Side-chain recognition of a YubB domain by a nanobody

The target is a YubB ferredoxin-like domain-containing protein from Caulobacteraceae.

Target sequence: MGNRVSASIVIGGQAPAELVDALCQAIEDERLGPDWGDSFETRDELVAYLRAGIDGVDLYGTEVNAGEFETLQAFCVEHGLAYRLTYDGYGGEWGPATRLHHADGTEETCSLDRDGGDACVCRDDLARLGFASIRELRAYLERFDCFRPGPLVIAEAASASD

Starting nanobody, numbered sequentially along the chain: QVQLVESGGGLVQAGGSLRLSCAVSGRTPSIKAIGWFRQAPGKEREFVATIGRSGRFKLYADSVKGRFTISRDTAKNMVFLQMNSLKIEDTALYYCAVTRSPNIKRYPKPEVYNYWGQGTQVTVSS

Predicted structure:
């Protein structure tokens, strides 16, 4: 029985050069690609893709167990990388959602509407979150629709050490 | 805020070719795919083709496979629809649209698309 759905993840932050192999291995273990239904043909292609991202690195999977990239997400948490995970729902068990993991370790999750993938809140969310104004609610939703973790910066062998 | 502007429509004889363009502007941080739809008078909006963010994922309606090609120029933030071997039945207002949805199985459905252009008319004459 597979609870597999389409999911995508954007990663960003500072990564020292010695972590590149482990990062690539996590991406390869998750069978992530540069687009839906696609894959990286070589490790060199993946490395070039990681270095080319201007505002984070987008990675895609089409048959993802429970919509999460457990290995890659754990890697990001361990090494202080931020990410935005977006996953589809699985009939009756969970709805589609976006999860943000910030560089400071904080995490937040928001449901998406079924059709358009826009961030949304239900009555129970409103009771839990306690917005002080419609402006605050709008900013909350905008964050989930628009957040990117910033560029993935892979330090060269002569990294900027302080 | 995403804005889409279609161009390249016009009048063409059956069997001819036409190339549509879609300029995508604004902040597109969560866009997963960009698609083309069309609407003939008295009919519902119909899926034509969709292309992924990198340009490698592509999906076509059966009615246009082998005749239409979707592509994109990511540097210019442009999407194109090359339409060859045009038929009278291809006459329609053509729209480009973008989706944030992770649900790729629903990409042929217009409900999945968050932002739409104004459309460009394609008229195929006999």
């Amino acid at each position: 029985m597979g609870n597999r759905v389409s999911a995508s993840i954007v990663i960003g932050g500072q990564a020292p050069a010695e972590l590149v192999d482990a990062l690539c291995q996590a991406i390869e273990d998750e069978r992530l690609g540069p687009d839906w239904g696609d894959s990286f043909e070589t490790r060199d292609e993946l490395v070039a893709y990681l270095r080319a991202g201007i505002d984070g690195v987008d990675l895609y999977g089409t048959e993802v167990n429970a919509g999460e990239f457990e290995t890659l997400q754990a890697f990001c948490v361990e090494h202080g990388l931020a990410y935005r995970l977006t996953y589809d729902g699985y009939g009756g068990e969970w709805g589609p959602a976006t999860r943000l993991h910030h560089a400071d370790g904080t995490e937040e999750t928001c449901s998406l509407d079924r059709d358009g993938g826009d961030a949304c809140v239900c009555r129970d969310d409103l009771a839990r979150l306690g917005f002080a104004s419609i402006r605050e609610l709008r900013a909350y939703l905008e964050r989930f629709d628009c957040f990117r973790p910033g560029p993935l910066v892979i330090a060269e062998a002569a990294s900027a050490s302080d | 805020q995403v804005q889409l502007v279609e161009s390249g429509g016009g009048l063409v004889q059956a069997g001819g070719s036409l190339r549509l363009s879609c300029a995508v502007s604004g902040r597109t941080p969560s866009i997963k795919a960009i698609g083309w739809f069309r609407q003939a008078p008295g009919k519902e909006r119909e899926f034509v083709a969709t292309i992924g963010r990198s340009g490698r994922f592509k999906l076509y309606a059966d009615s246009v496979k082998g005749r239409f090609t979707i592509s994109r120029d990511t540097a210019k933030n442009m999407v194109f629809l090359q339409m060859n071997s045009l038929k009278i039945e291809d006459t329609a207002l053509y729209y480009c649209a973008v989706t944030r949805s992770p649900n790729i199985k629903r990409y042929p459905k217009p409900e999945v698309y968050n932002y739409w252009g104004q459309g460009t008319q394609v008229t195929v004459s006999s």

All structures and binding effects described here, however plausible, are computed and have not been measured.

1. Binding after R56K, in CDR2, is predicted to be about the same. The arginine forms salt bridges with target D38 and E45, packs against P34 and D38, and makes a backbone hydrogen bond to D35. Lysine keeps only the D38 contacts, while binder R53 gains a backbone bond to D35. One salt bridge may suffice here. The starting design remains the running best.

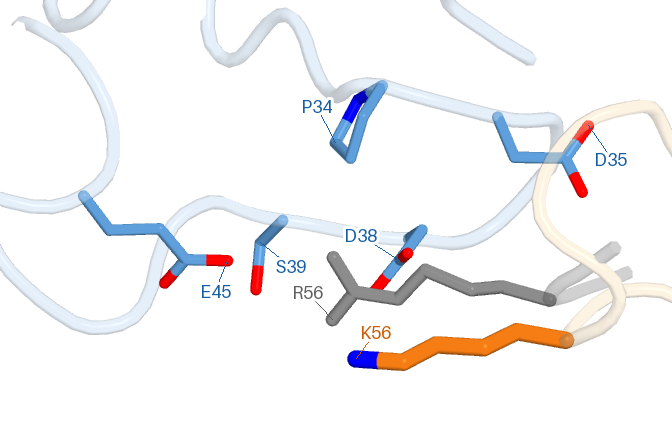
R56K near target D35, D38 and E45, with the old side chain gray, the new one orange and target residues blue. Each close-up shows one of several predicted models, with close polar atoms joined by dashes; the text goes by what most predictions agree on, which may be fewer bonds.

2. R100K, in CDR3, is a predicted gain for binding. Both side chains bridge target D118 and D145 and pack against D145, so the difference may lie elsewhere. Three hydrogen bonds appear: the binder's P29 backbone to target R84, S30 to D145, and the G55 backbone to D35. Lysine may let the other loops settle better. This mutant becomes the running best.

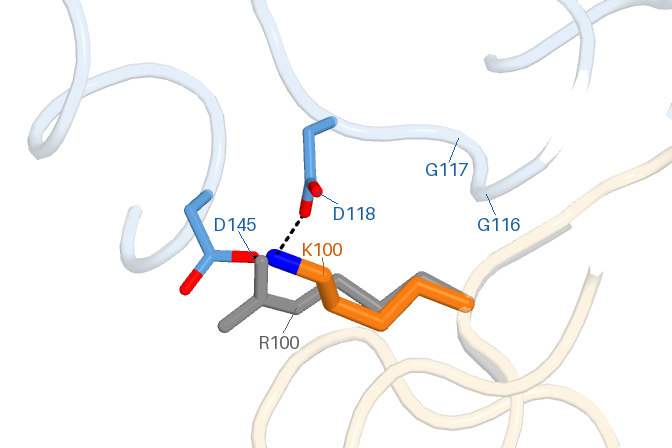
R100K near target D118 and D145.

3. R53Q with G55L, both in CDR2, yields a binder predicted to grip far less firmly than the running best, and no reliable pose emerges. Glutamine cannot reproduce the salt bridge from R53 to target D58, and leucine may strain the backbone through which G55 bonds to D35. Either mutation could be responsible, and both are dropped.

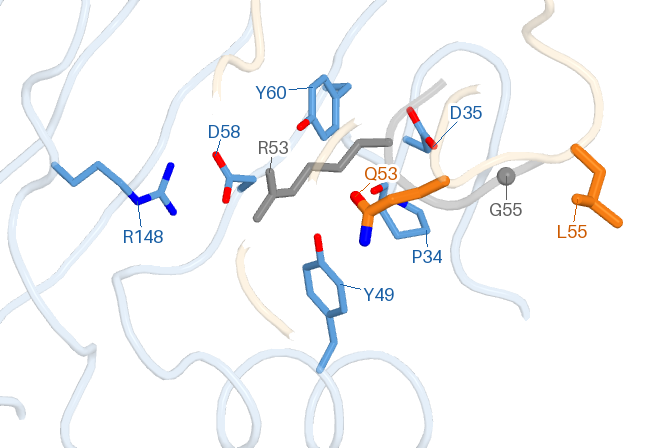
R53Q and G55L near target D35, D58 and R148.

4. Binding after S101Q, in CDR3, is predicted to be much weaker. Serine only grazes the target loop from D115 to G117. Glutamine hydrogen-bonds to the backbone of R114 and D115, and binder R106 adds a backbone contact with target R114 through another hydrogen bond. These added bonds do not explain the loss, and serine stays.

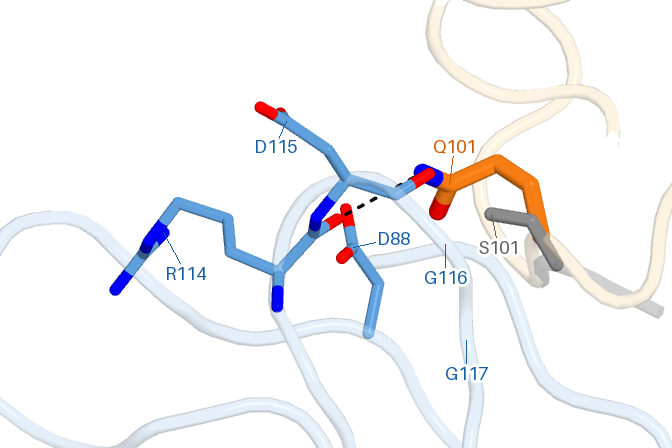
S101Q near target R114, D115 and G116.

5. G52D, in CDR2, is a large predicted loss for binding, and the complex cannot be modelled with confidence. Glycine makes only glancing contact with target D35. Aspartate probably crowds this spot, besides placing one negative charge next to another. Glycine is retained.

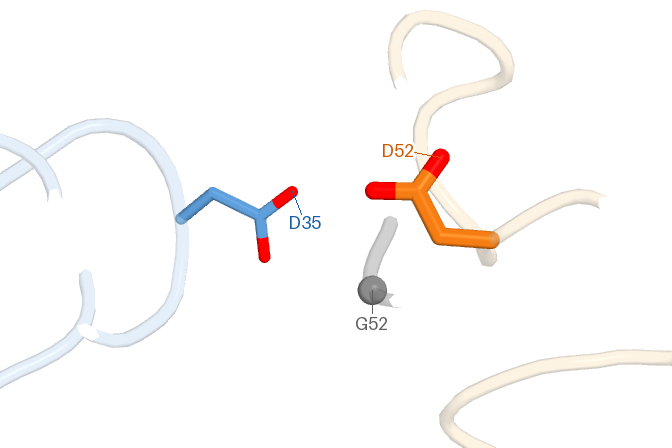
G52D beside target D35.

6. S30W in CDR1 with K100N in CDR3 yields a binder expected to hold the target far less firmly, with no dependable pose. Tryptophan removes the hydroxyl that bonds to target D145, and asparagine removes the charge that pairs with D118 and D145. Their separate effects are unknown, and neither is kept.

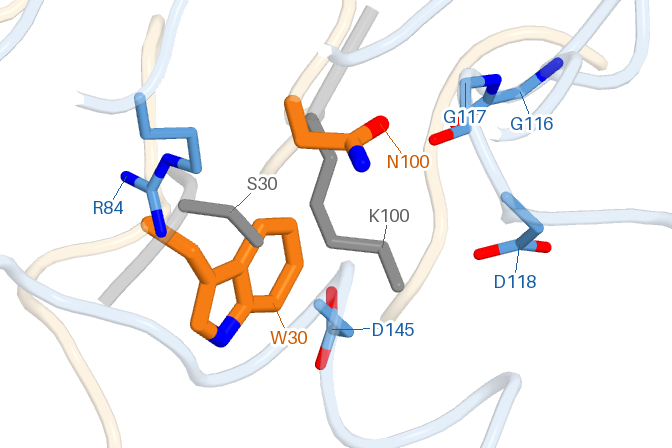
S30W and K100N, overlaid on the earlier pose, near target R84, D118 and D145.

7. Binding after S101D with P102T, both in CDR3, is computed to be much weaker, and the pose is uncertain. The aspartate may be repelled by target D115, while threonine puts a polar group where proline packs against T86, Y87 and D88. The two effects cannot be separated, and the running best stands.

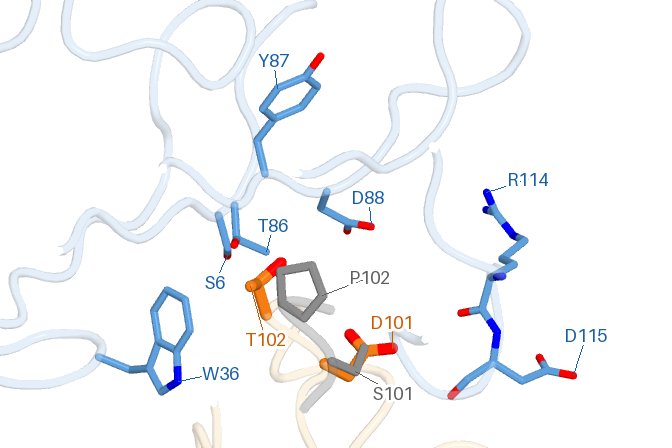
S101D and P102T, overlaid on the earlier pose, near target T86, Y87, D88 and D115.

8. Y107R, in CDR3, is a heavy predicted loss for binding and leaves no trustworthy pose. Tyrosine hydrogen-bonds to target W36, and a flexible, charged arginine probably cannot stand in for a hydroxyl held on a rigid ring. Tyrosine stays.

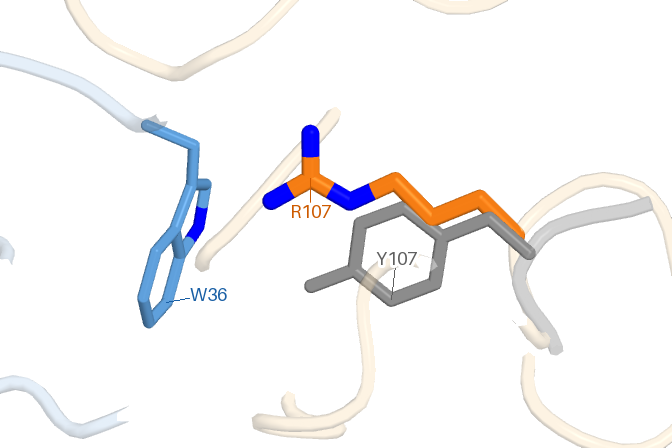
Y107R beside target W36.

9. P29S, in CDR1, yields a binder predicted to grip about as firmly as the running best. Serine preserves the packing and backbone hydrogen bond to target R148 but gives up the contacts with C146 and R84. Binder S30 and K100 each lose a contact with D145 as well. These interactions appear dispensable, but with no gain the proline remains.

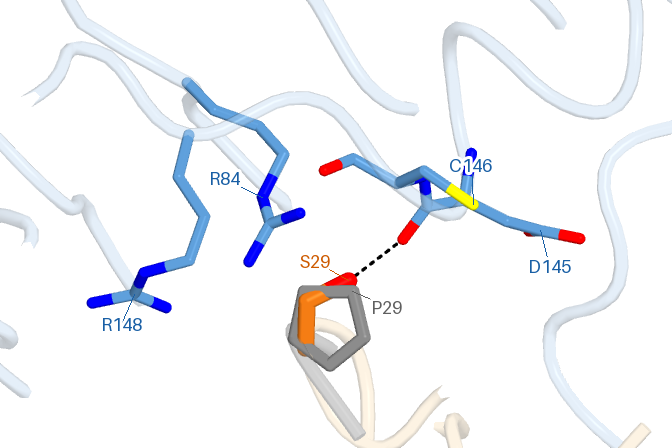
P29S near target R84, C146 and R148.

10. Binding after S30N, in CDR1, is predicted to be stronger. Serine bonds only to target D145, through that residue's side chain and backbone. Asparagine keeps the backbone bond, adds bonds to the F147 backbone and to R148, and packs against R84. Its amide both donates and accepts hydrogen bonds, which plausibly outweighs losing binder P29's bond to R84 and K100's packing on D145. The mutation joins R100K in the running best.

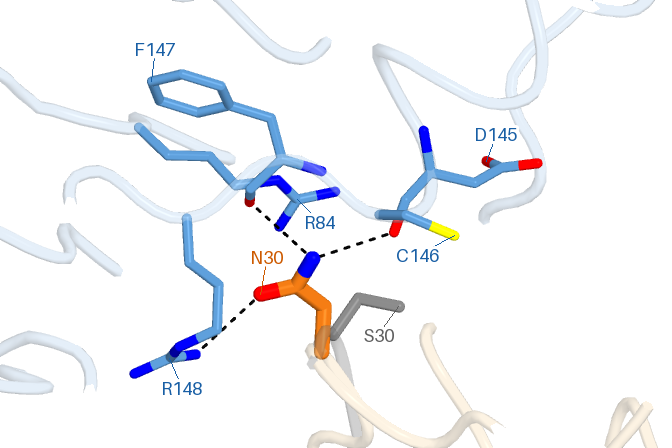
S30N near target R84, D145, F147 and R148.

11. P29F in CDR1 with R56D in CDR2 is a large predicted loss for binding, with no convincing pose. Phenylalanine may be too bulky where proline rests against target C146 and R148. Aspartate reverses the charge facing D38 and E45, which should turn attraction into repulsion. Neither is tested alone, and both are discarded.

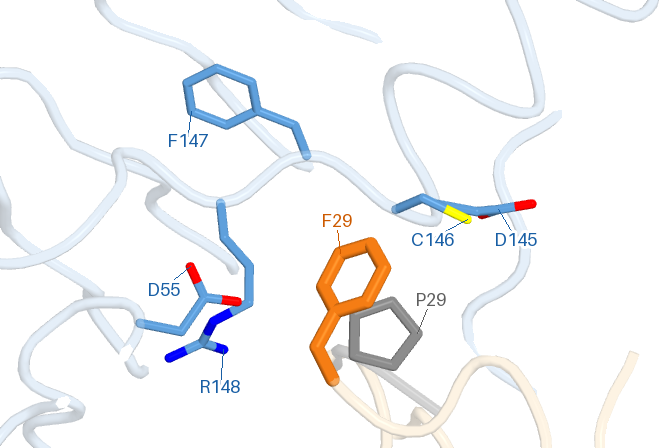
P29F, overlaid on the earlier pose, near target C146 and R148.

12. P102V with V112T, both in CDR3, yields a binder predicted to grip the target more firmly. Valine keeps proline's packing against target T86, Y87 and D88 and also reaches W36. Position 112 only brushes D115 and G116 with either residue. Elsewhere, binder N30 gains a hydrogen bond to R84, and K100 packs against D118. The added nonpolar contact is a plausible cause, though neither mutation can take sole credit. Both are carried forward.

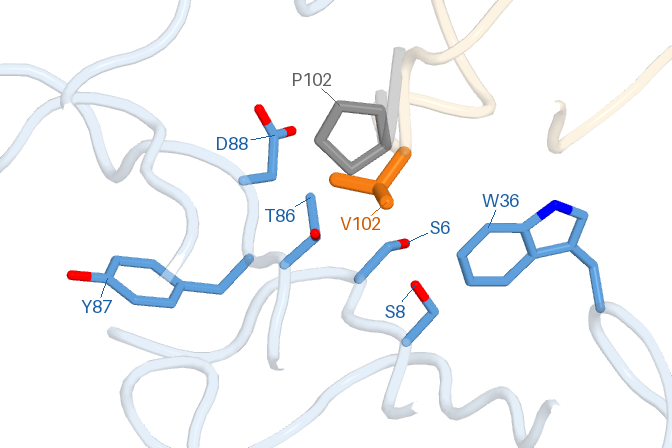
P102V near target W36, T86, Y87 and D88.

13. Binding after F57I, in CDR2, is predicted to be weaker. Phenylalanine packs against target D35 and W36 and makes a backbone hydrogen bond to D35. Isoleucine touches D35 and D38, losing both W36 and that bond. Binder K32 also leaves S8 and W36, and N30 loses its bond to R84. The flat ring seems to suit the tryptophan better than a branched chain does, and it stays.

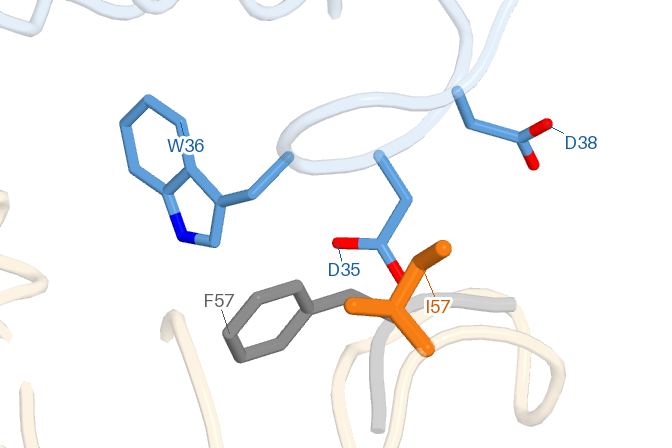
F57I near target D35, W36 and D38.

14. G52N is a large predicted loss for binding. Unlike glycine, asparagine hydrogen-bonds to target D35 and packs against it, but binder K32 loses its packing on S8 and W36, and I104 loses S6. A local gain seems to come at the cost of the surrounding fit, so the running best is unchanged.

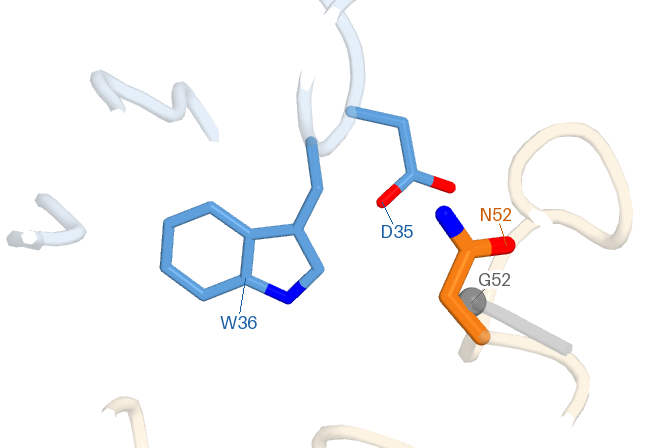
G52N near target D35 and W36.

15. G52L yields a binder expected to grip far less firmly than the running best. Leucine packs against target W36, while binder F57 trades W36 for D38. Binder K32 also loses S8, and K100 stops packing against D118. The new side chain appears to displace a useful neighbor and is not kept.

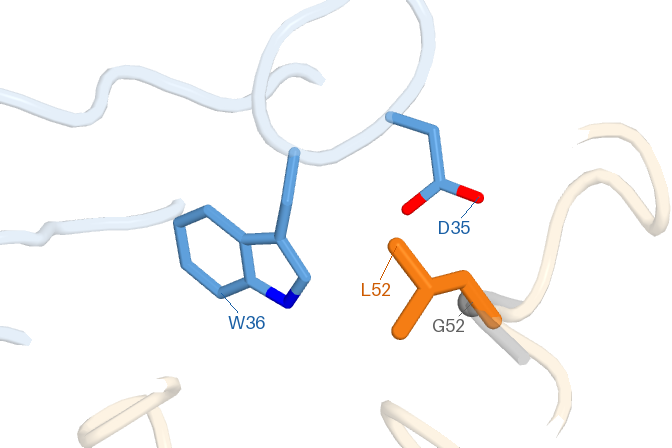
G52L near target D35 and W36.

16. Binding after G52Y is predicted to be weaker. Tyrosine packs against target D35 and W36, but binder F57 again trades W36 for D38, and K32 loses S8. The penalty is milder than with the smaller replacements, so bulk alone cannot explain the series. Any of these side chains seems to disturb a fit that glycine permits, and glycine stays.

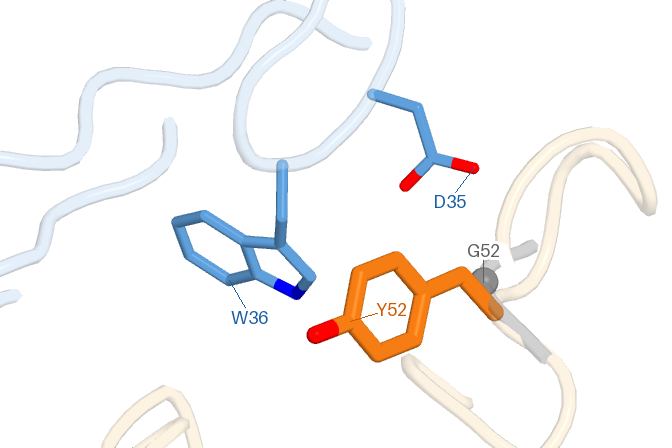
G52Y near target D35 and W36.

The best design overall is mutant 12, which carries S30N, R100K, P102V and V112T. It is predicted to bind far better than the starting nanobody, and its interface is modelled with confidence.

Final sequence: QVQLVESGGGLVQAGGSLRLSCAVSGRTPNIKAIGWFRQAPGKEREFVATIGRSGRFKLYADSVKGRFTISRDTAKNMVFLQMNSLKIEDTALYYCAVTKSVNIKRYPKPETYNYWGQGTQVTVSS

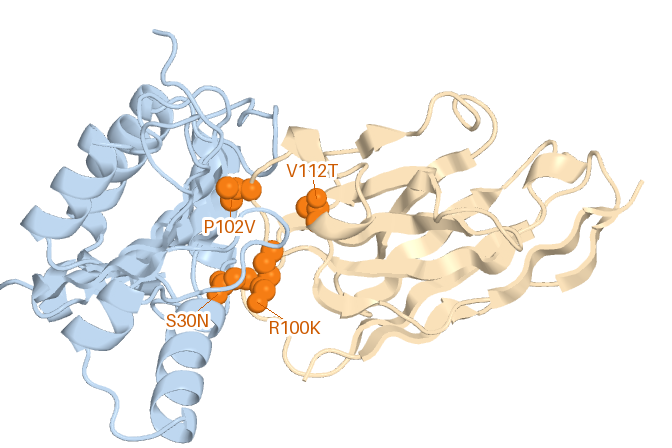
The final complex, with the target pale blue, the binder pale orange and the side chains that differ from the start as orange spheres.

The predictions favor a binder that surrounds target W36 and complements the acidic residues of the site. Around W36, they favor aromatic F57 and Y107, with nonpolar packing from V102 (tested only together with T112) and I104 (never varied). Binder residues 54 to 57 hydrogen-bond to target D35, and the neighboring position 52 does best as glycine.

Positive side chains suit binder position 56, facing target D38 and E45, and position 100, where lysine is preferred between D118 and D145. Asparagine at 30 links target R84, D145, F147 and R148. Position 101 does best as serine, while 29 accepts proline or serine. The predictions argue against acidic replacements near the target's carboxylates, and against added contacts that come at the expense of the existing packing on W36 and S8.